The target was an MmcQ/YjbR family DNA-binding protein from Pseudomonadota.

Target sequence: MARPRPAPDFEPQRALAAALPGATEDIKWGADLVYSVGGKMFCVFLLEAGRAATCSFKVDDERFLELTGVPGVIPAPYLARAKWVQVGRVHGLAGADLDALVRSSHALVASRLTKKLQRDIGISTGETTRPCRPAAEPGPHGERTVKA

Starting antibody Fv, with heavy (HC) and light (LC) chains each numbered sequentially: VH: DVQLQESGPSLVKPSQTLSLTCSVTGDSITSQPWSWIRKFPGNRLEYMGFVYSSGNAYYNPSLKSRISITRDTSKNQYYLDLNSVTTEDTATYYCANLGLNYWGQGTLVTVSA VL: DIVLTQSPATLSVTPGNSVSLSCRASQSIFFLLHWYQQKSHESPRLLIKYTNQLESGIPSRFSGSGSGTDFTLSINSVETEDFGMYFCQQNFDLLLTFGGGTKLEIK

The two are predicted to dock like this:
């Protein structure tokens, strides 16, 4: 049996998320490290003692049931209706597959931004002119609560 | 050892604003999201919303035109304001964390003319 | 909204007997279902999280089971301190919802 990789954490996925086009970082709720694009979250890490204990992100609707069937991958609490999954440190995903899912979450979230904003941050063609808002969101869903 | 305590009026007149305070001890209000929940006569529980450590809030859509949840980090308190109340807002109001494993004792608010 | 329907509304039991309380969700919530106890004049108390994970300090006579839309709270050998209201609650969605409750009372 091949020796497992170093203690499971999500530093490679955190570094990937931080490097994706237009990514912004915020620490919310004292323990959640949140990456957003265009003001909408695409990847969230729950920190325990400064280290990521989980990695959560949005998935394609048609892959949700498949992915939540993988050991260590669950529907993300609070965000499962929005088709987010949460991956724990012990999980059945290969690191390259996990990286691809983080990239996919960024793309899914970014595709719903205006085309101008997408062009301004260097993704997909066809855009409008709208500045990026600060990453002040009501939760890992990426949707914000607008005032009543 | 986190503790929450609701405070505010026990009687509010219809059309007024119901305003409650939750005092948090044993934890910083910025460490996690904090919620308001109410229990109507007849034992129906309704989740009202929460405030993030950032000060942003999520509201139950059924209340979104009337509700505000805010915080004051210097006092380690967060607040509920519910505008334009009616007798149907009579309930016991609880503060709690987002995970709903820490609850205040609850405060009964009666809305009556 | 995800609707949680609890049955029965009232359950009368003699201490020492075992009971099961039902919660049915209006759509699949996978295992994202939690159980609370509330005694008279007290706040709700978390008993079980994520269908079957017993919260610290809760007696082992409490257990949970189910998945998808159908969930059960079981109390083996009910004790007098167990009488009160029981609620299920889901966090599959950001809008948290509760069941209507089951009152457990002495027969």
């Amino acid at each position: 049996m091949a020796r497992p990789r170093p203690a499971p954490d999500f530093e490679p996925q955190r570094a990937l998320a931080a490097a994706l086009p237009g990514a912004t970082e915020d620490i919310k709720w004292g323990a959640d490290l949140v990456y957003s694009v265009g003001g909408k979250m695409f990847c969230v890490f729950l920190l325990e003692a400064g280290r990521a204990a989980t990695c959560s992100f949005k998935v394609d609707d048609e892959r949700f049931l498949e992915l939540t069937g993988v050991p260590g991958v669950i529907p993300a609490p609070y965000l499962a209706r929005a088709k987010w999954v949460q991956v724990g440190r012990v999980h059945g995903l290969a690191g390259a597959d996990l990286d691809a899912l983080v990239r996919s979450s960024h793309a899914l979230v970014a595709s719903r931004l205006t085309k101008k904003l997408q062009r301004d941050i260097g993704i997909s063609t066809g855009e409008t002119t709208r500045p990026c808002r600060p990453a002040a969101e009501p939760g890992p869903h990426g949707e914000r609560t607008v005032k009543a | 050892d986190v503790q929450l305590q609701e405070s505010g009026p026990s009687l509010v007149k219809p059309s007024q604003t119901l305003s409650l305070t939750c005092s948090v001890t044993g934890d910083s209000i910025t460490s996690q999201p904090w919620s308001w929940i109410r229990k109507f006569p007849g034992n129906r529980l309704e989740y009202m919303g929460f405030v993030y450590s950032s000060g942003n809030a999520y509201y139950n859509p059924s209340l979104k035109s009337r509700i505000s949840i805010t915080r004051d980090t210097s006092k380690n308190q967060y607040y509920l304001d519910l505008n334009s109340v009616t007798t149907e807002d009579t309930a016991t109001y609880y503060c709690a964390n987002l995970g709903l494993n820490y609850w205040g004792q609850g405060t009964l608010v009666t809305v009556s003319a | 909204d995800i609707v949680l329907t609890q049955s029965p509304a009232t359950l009368s039991v003699t201490p020492g007997n075992s009971v099961s309380l039902s919660c049915r969700a209006s759509q699949s919530i996978f295992f994202l279902l939690h159980w609370y106890q509330q005694k008279s004049h007290e706040s709700p108390r978390l008993l079980i999280k994520y269908t079957n994970q017993l919260e610290s300090g809760i007696p082992s006579r409490f257990s949970g089971s189910g998945s998808g839309t159908d969930f059960t709270l079981s109390i083996n050998s009910v004790e007098t301190e167990d009488f009160g209201m029981y609620f299920c609650q889901q966090n599959f969605d950001l809008l948290l919802t509760f069941g209507g409750g089951t009152k457990l009372e002495i027969k």

All structures and binding outcomes here were computed predictions, not measurements.

## Mutant 1: The three HC loops

HC S31N/S53D/G99K outperformed the starting design in silico. In CDR-H2, HC S53 had packed against target W29 and hydrogen-bonded to its backbone. The aspartate kept both interactions, added packing against target K28 and gained a hydrogen bond to the target G30 backbone. Positions 31 and 99 only grazed the target before and after.

An acidic side chain plausibly suited the neighboring lysine, but with three changes and a shifted pose, credit could not be assigned. This mutant became the baseline.

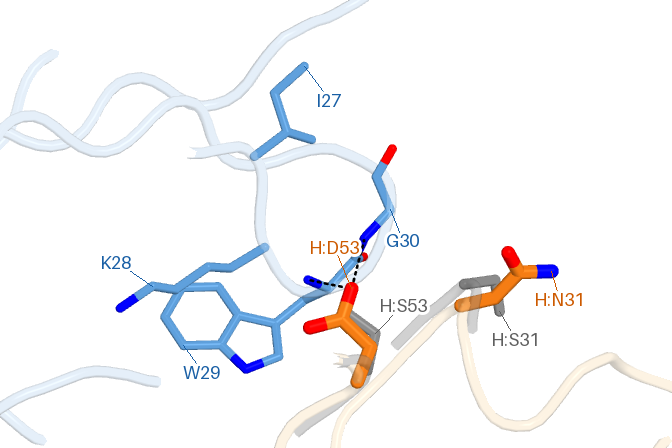
HC S53D and S31N beside target I27, K28, W29 and G30, with old side chains in gray, new ones in orange and target residues in blue. Throughout, dashed lines are the polar contacts of just the one model drawn; the description keeps to bonds found in a majority of the models.

## Mutant 2: Aspartates in CDR-L3

LC L94D/L96D was predicted to be severely deleterious. LC L94 had formed a backbone hydrogen bond with target Y78, while LC L96 packed against the same tyrosine. The mutant could not be placed reliably on the target, so its contacts were unknown. Two carboxylates, which are costly to remove from water, were probably poor substitutes for leucines around an aromatic ring.

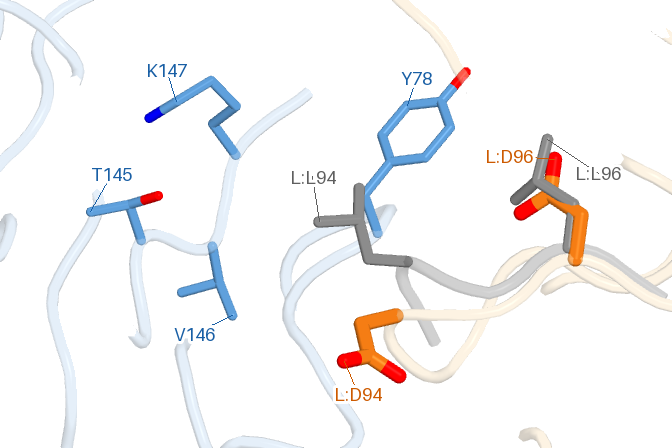
LC L94D/L96D overlaid on the baseline pose, with target Y78, T145, V146 and K147.

## Mutant 3: Two aromatics in CDR-H2

HC F50L/Y52D was a better predicted binder than the baseline. Position 50 had no consistent target contact with either side chain. HC Y52 had packed against target W29, which the aspartate hardly reached.

Losing that contact did not explain the gain, although the smaller side chains may have allowed the accompanying shift in pose. Both changes were carried into the new baseline.

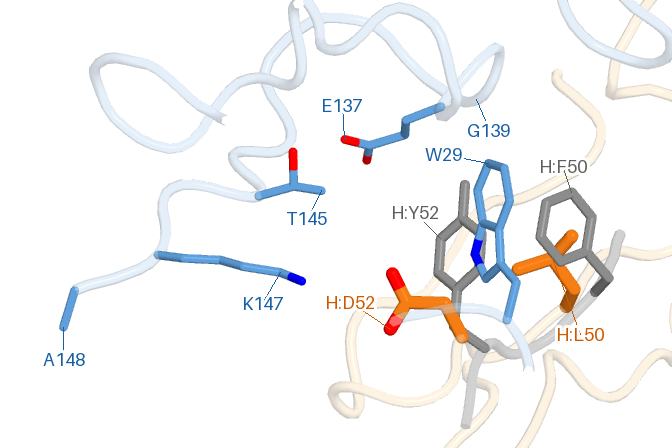
HC F50L/Y52D with target W29, E137, G139, T145, K147 and A148.

## Mutant 4: HC position 59

HC Y59N was predicted to be neutral. Neither tyrosine nor asparagine at this CDR-H2 position engaged the target consistently, which fitted the unchanged outcome even though the pose moved. The baseline kept its tyrosine.

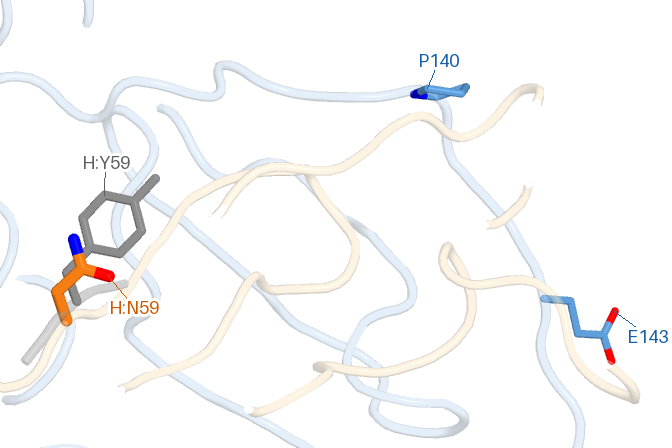
HC Y59N with target P140 and E143.

## Mutant 5: Aromatics on both chains

Combining HC D52Y/Y59W with LC L94Y gave a poorer predicted binder. The restored HC Y52 packed against target W29 again, and HC W59 remained out of steady contact. LC Y94 preserved the backbone hydrogen bond to target Y78 but lost the leucine's packing, and the pose shifted.

Either that loss or the return of bulk at position 52 might have been responsible. The baseline stood.

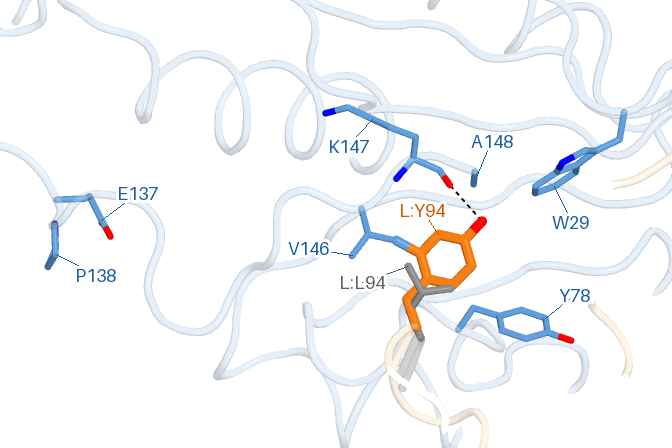
LC L94Y with target W29, Y78, E137, P138 and V146 to A148.

## Mutant 6: CDR-H1 and CDR-L3

HC N31R/P33S with LC L95G underperformed badly in silico. In the current baseline, HC N31 made a backbone hydrogen bond with target G30, and HC P33 packed against target W29. The arginine merely brushed W29, and the serine made no steady contact. LC position 95 had none in either form, yet the pose moved and LC F92 lost its backbone bond to target R81.

Removing a proline and introducing a glycine may have loosened both loops, besides taking a nonpolar surface away from the tryptophan.

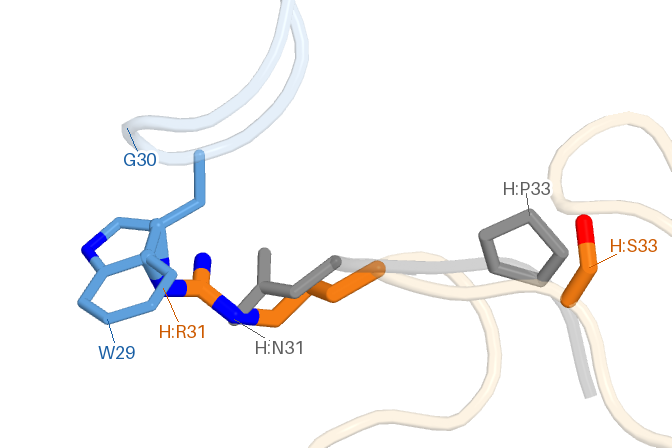
HC N31R/P33S beside target W29 and G30.

## Mutant 7: CDR-L1 and CDR-L3

LC F30Y/L32V/D93Y was predicted to be very harmful. LC F30 had packed against target F64, L65 and P75, and LC L32 against target P77. LC D93 had both packed and formed a salt bridge with target R81.

No dependable pose emerged for the mutant. Removing the charge partner of R81 while altering two hydrophobic contacts was a plausible cause, but the effects could not be separated.

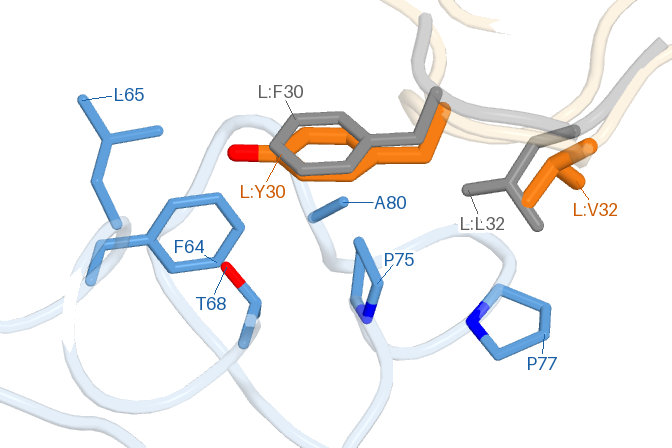
LC F30Y and L32V overlaid on the baseline pose, with target F64, L65, T68, P75, P77 and A80.

## Mutant 8: LC position 91

The single change LC N91M was predicted to be deleterious. Like the asparagine, the methionine packed against target Y78 and held a backbone hydrogen bond with it, so the contacts did not account for the decline. A short polar side chain may have supported CDR-L3 better than a long, flexible one. The asparagine stayed.

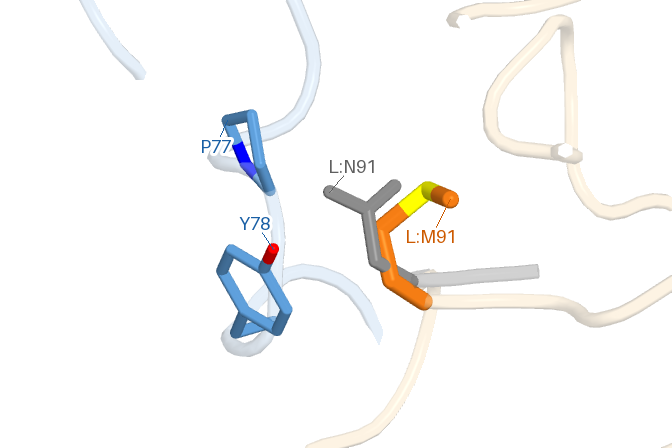
LC N91M beside target P77 and Y78.

## Mutant 9: LC positions 31 and 94

LC F31I/L94K underperformed the baseline in silico. LC F31 had packed against target I74, whereas the isoleucine made only glancing contact. LC K94 retained the backbone bond to target Y78 but, like the earlier tyrosine, gave up the packing. Either loss of nonpolar contact could have mattered, and neither change was kept.

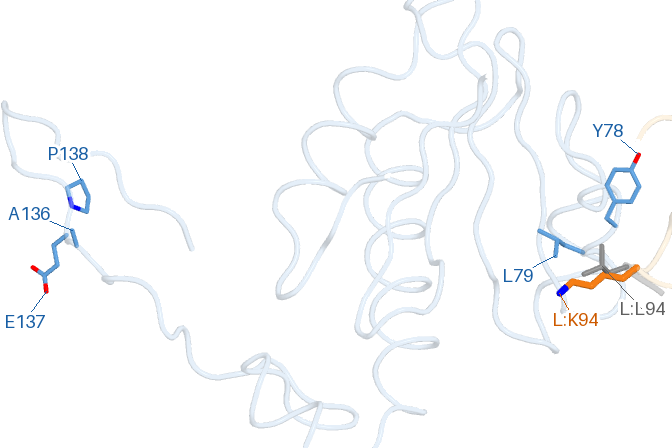
LC L94K with target Y78, L79, A136, E137 and P138.

## Mutant 10: CDR-H2 and LC position 94

HC D53N/S54Y together with LC L94V was a poorer predicted binder. HC N53 kept the aspartate's contacts with target K28 and W29 and added a hydrogen bond to the target I27 backbone. HC Y54 packed against target D26 and K28, which the serine had scarcely reached, and hydrogen-bonded to D26. LC V94 held the backbone bond to target Y78 without packing against it.

The new HC contacts apparently failed to offset the loss of the leucine, the negative charge near K28, or both.

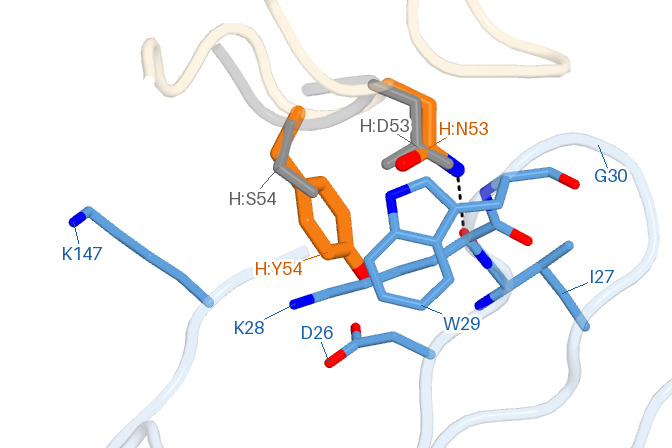
HC D53N/S54Y with target D26 to G30 and K147.

## Mutant 11: CDR-H3, CDR-L1 and CDR-L2

HC L98T with LC F30Y/Y50L fell far short of the baseline in silico. The threonine gave up most of the contact that HC L98 had made with target Y78, and LC L50 lost the tyrosine's packing against target P77. LC Y30 still packed against target F64 and P75, but traded contact with L65 for a hydrogen bond to T68.

Stripping contacts from both P77 and Y78 probably contributed to the size of the drop.

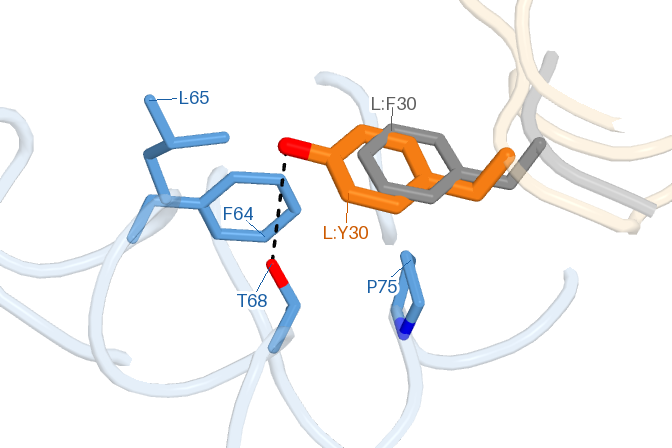
LC F30Y with target F64, L65, T68 and P75.

## Mutant 12: HC position 58 and LC position 30

HC Y58W with LC F30Y was predicted to be harmful. HC position 58 had no steady target contact before or after. LC Y30 packed against target F64, T68 and P75 and again hydrogen-bonded to T68 while losing L65.

The hydroxyl may have drawn the ring away from a better nonpolar fit, although an indirect effect of the tryptophan could not be excluded. The baseline remained in place.

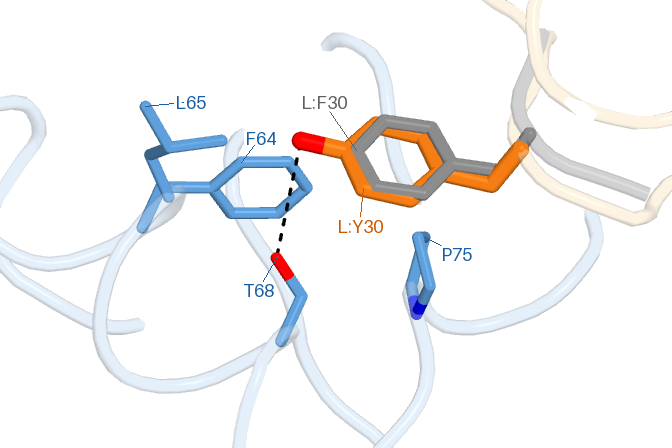
LC F30Y beside target F64, L65, T68 and P75.

## Mutant 13: LC position 30

On its own, LC F30I yielded a poorer predicted binder. The isoleucine reached target F64 and P75 but, like tyrosine, missed L65. Elsewhere, LC L32 lost its packing against target P77, and the backbone of target G30 exchanged its hydrogen bond with HC N31 for one with HC D53.

In this pose, phenylalanine's flat, nonpolar ring seemed to fit better than a smaller, branched side chain.

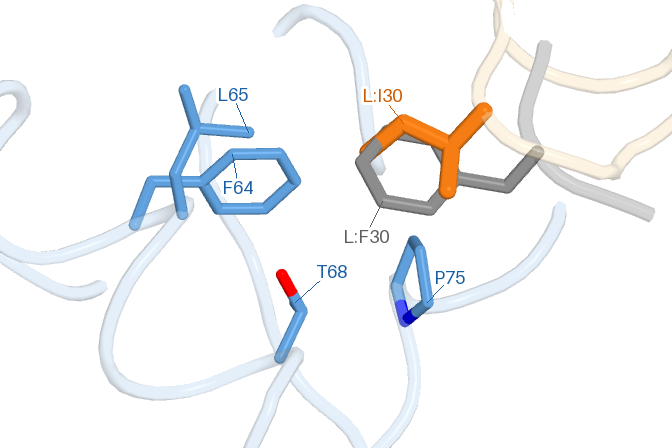
LC F30I with target F64, L65, T68 and P75.

## Mutant 14: LC position 31

LC F31P was predicted to be beneficial. The proline kept the packing against target I74 that isoleucine had largely lost. The pose shifted, bringing both LC L32 and LC F92 against target P75. In exchange, LC F30 left target F64 and P75, and LC F92 lost its backbone bond to target R81.

Since isoleucine was also smaller than phenylalanine, size alone seemed an unlikely explanation. Proline's constrained backbone may have reshaped CDR-L1 favorably. This mutant became the baseline.

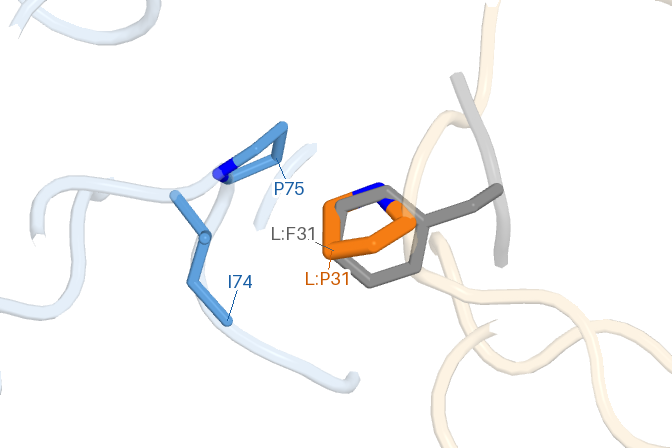
LC F31P beside target I74 and P75.

## The resulting design

Mutant 14 was the best overall, carrying HC S31N/F50L/Y52D/S53D/G99K and LC F31P. It was a far better predicted binder than the starting design, with a confidently modelled interface.

Final sequence: VH: DVQLQESGPSLVKPSQTLSLTCSVTGDSITNQPWSWIRKFPGNRLEYMGLVDDSGNAYYNPSLKSRISITRDTSKNQYYLDLNSVTTEDTATYYCANLKLNYWGQGTLVTVSA VL: DIVLTQSPATLSVTPGNSVSLSCRASQSIFPLLHWYQQKSHESPRLLIKYTNQLESGIPSRFSGSGSGTDFTLSINSVETEDFGMYFCQQNFDLLLTFGGGTKLEIK

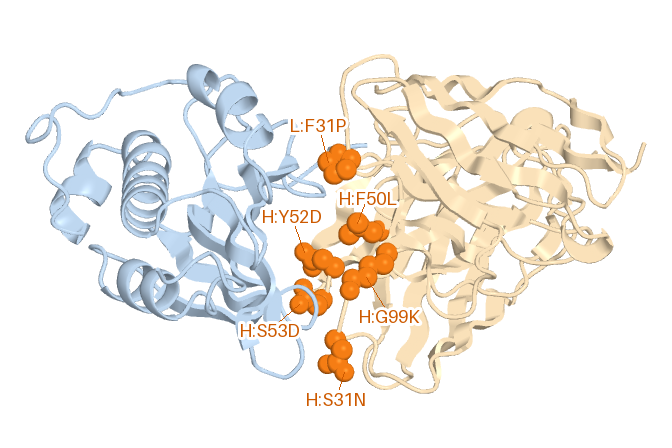
The final complex, with the target in pale blue, the binder in pale orange and side chains that differ from the start as orange spheres.

## What the predictions favored

Around target Y78, the predictions favored leucines at HC 98, LC 94 and LC 96, with asparagine at LC 91. Backbone hydrogen bonds from LC 91 and 94 secured this loop. Every mutant replacing LC L94 underperformed in silico, though each carried other changes.

Along target I74 to P77, they favored ring-shaped or nonpolar side chains: LC P31, L32, Y50 and F92. LC F92 also engaged target A80 and R81. LC D93 packed against R81, although its earlier salt bridge was absent from the final model. Phenylalanine was preferred at LC 30, but was tested only before the last shift in pose.

At target K28 to G30, the favored combination was HC N31 for a backbone bond, HC P33 against W29 and an acidic HC D53, with smaller residues at HC 50 and 52. HC L98 also reached W29, and HC Y58 packed against target T145.

The predictions argued against placing charges beside target Y78, trimming the packing on P77 and W29 together with other supporting residues, and accepting new hydrogen bonds at the expense of nonpolar contact.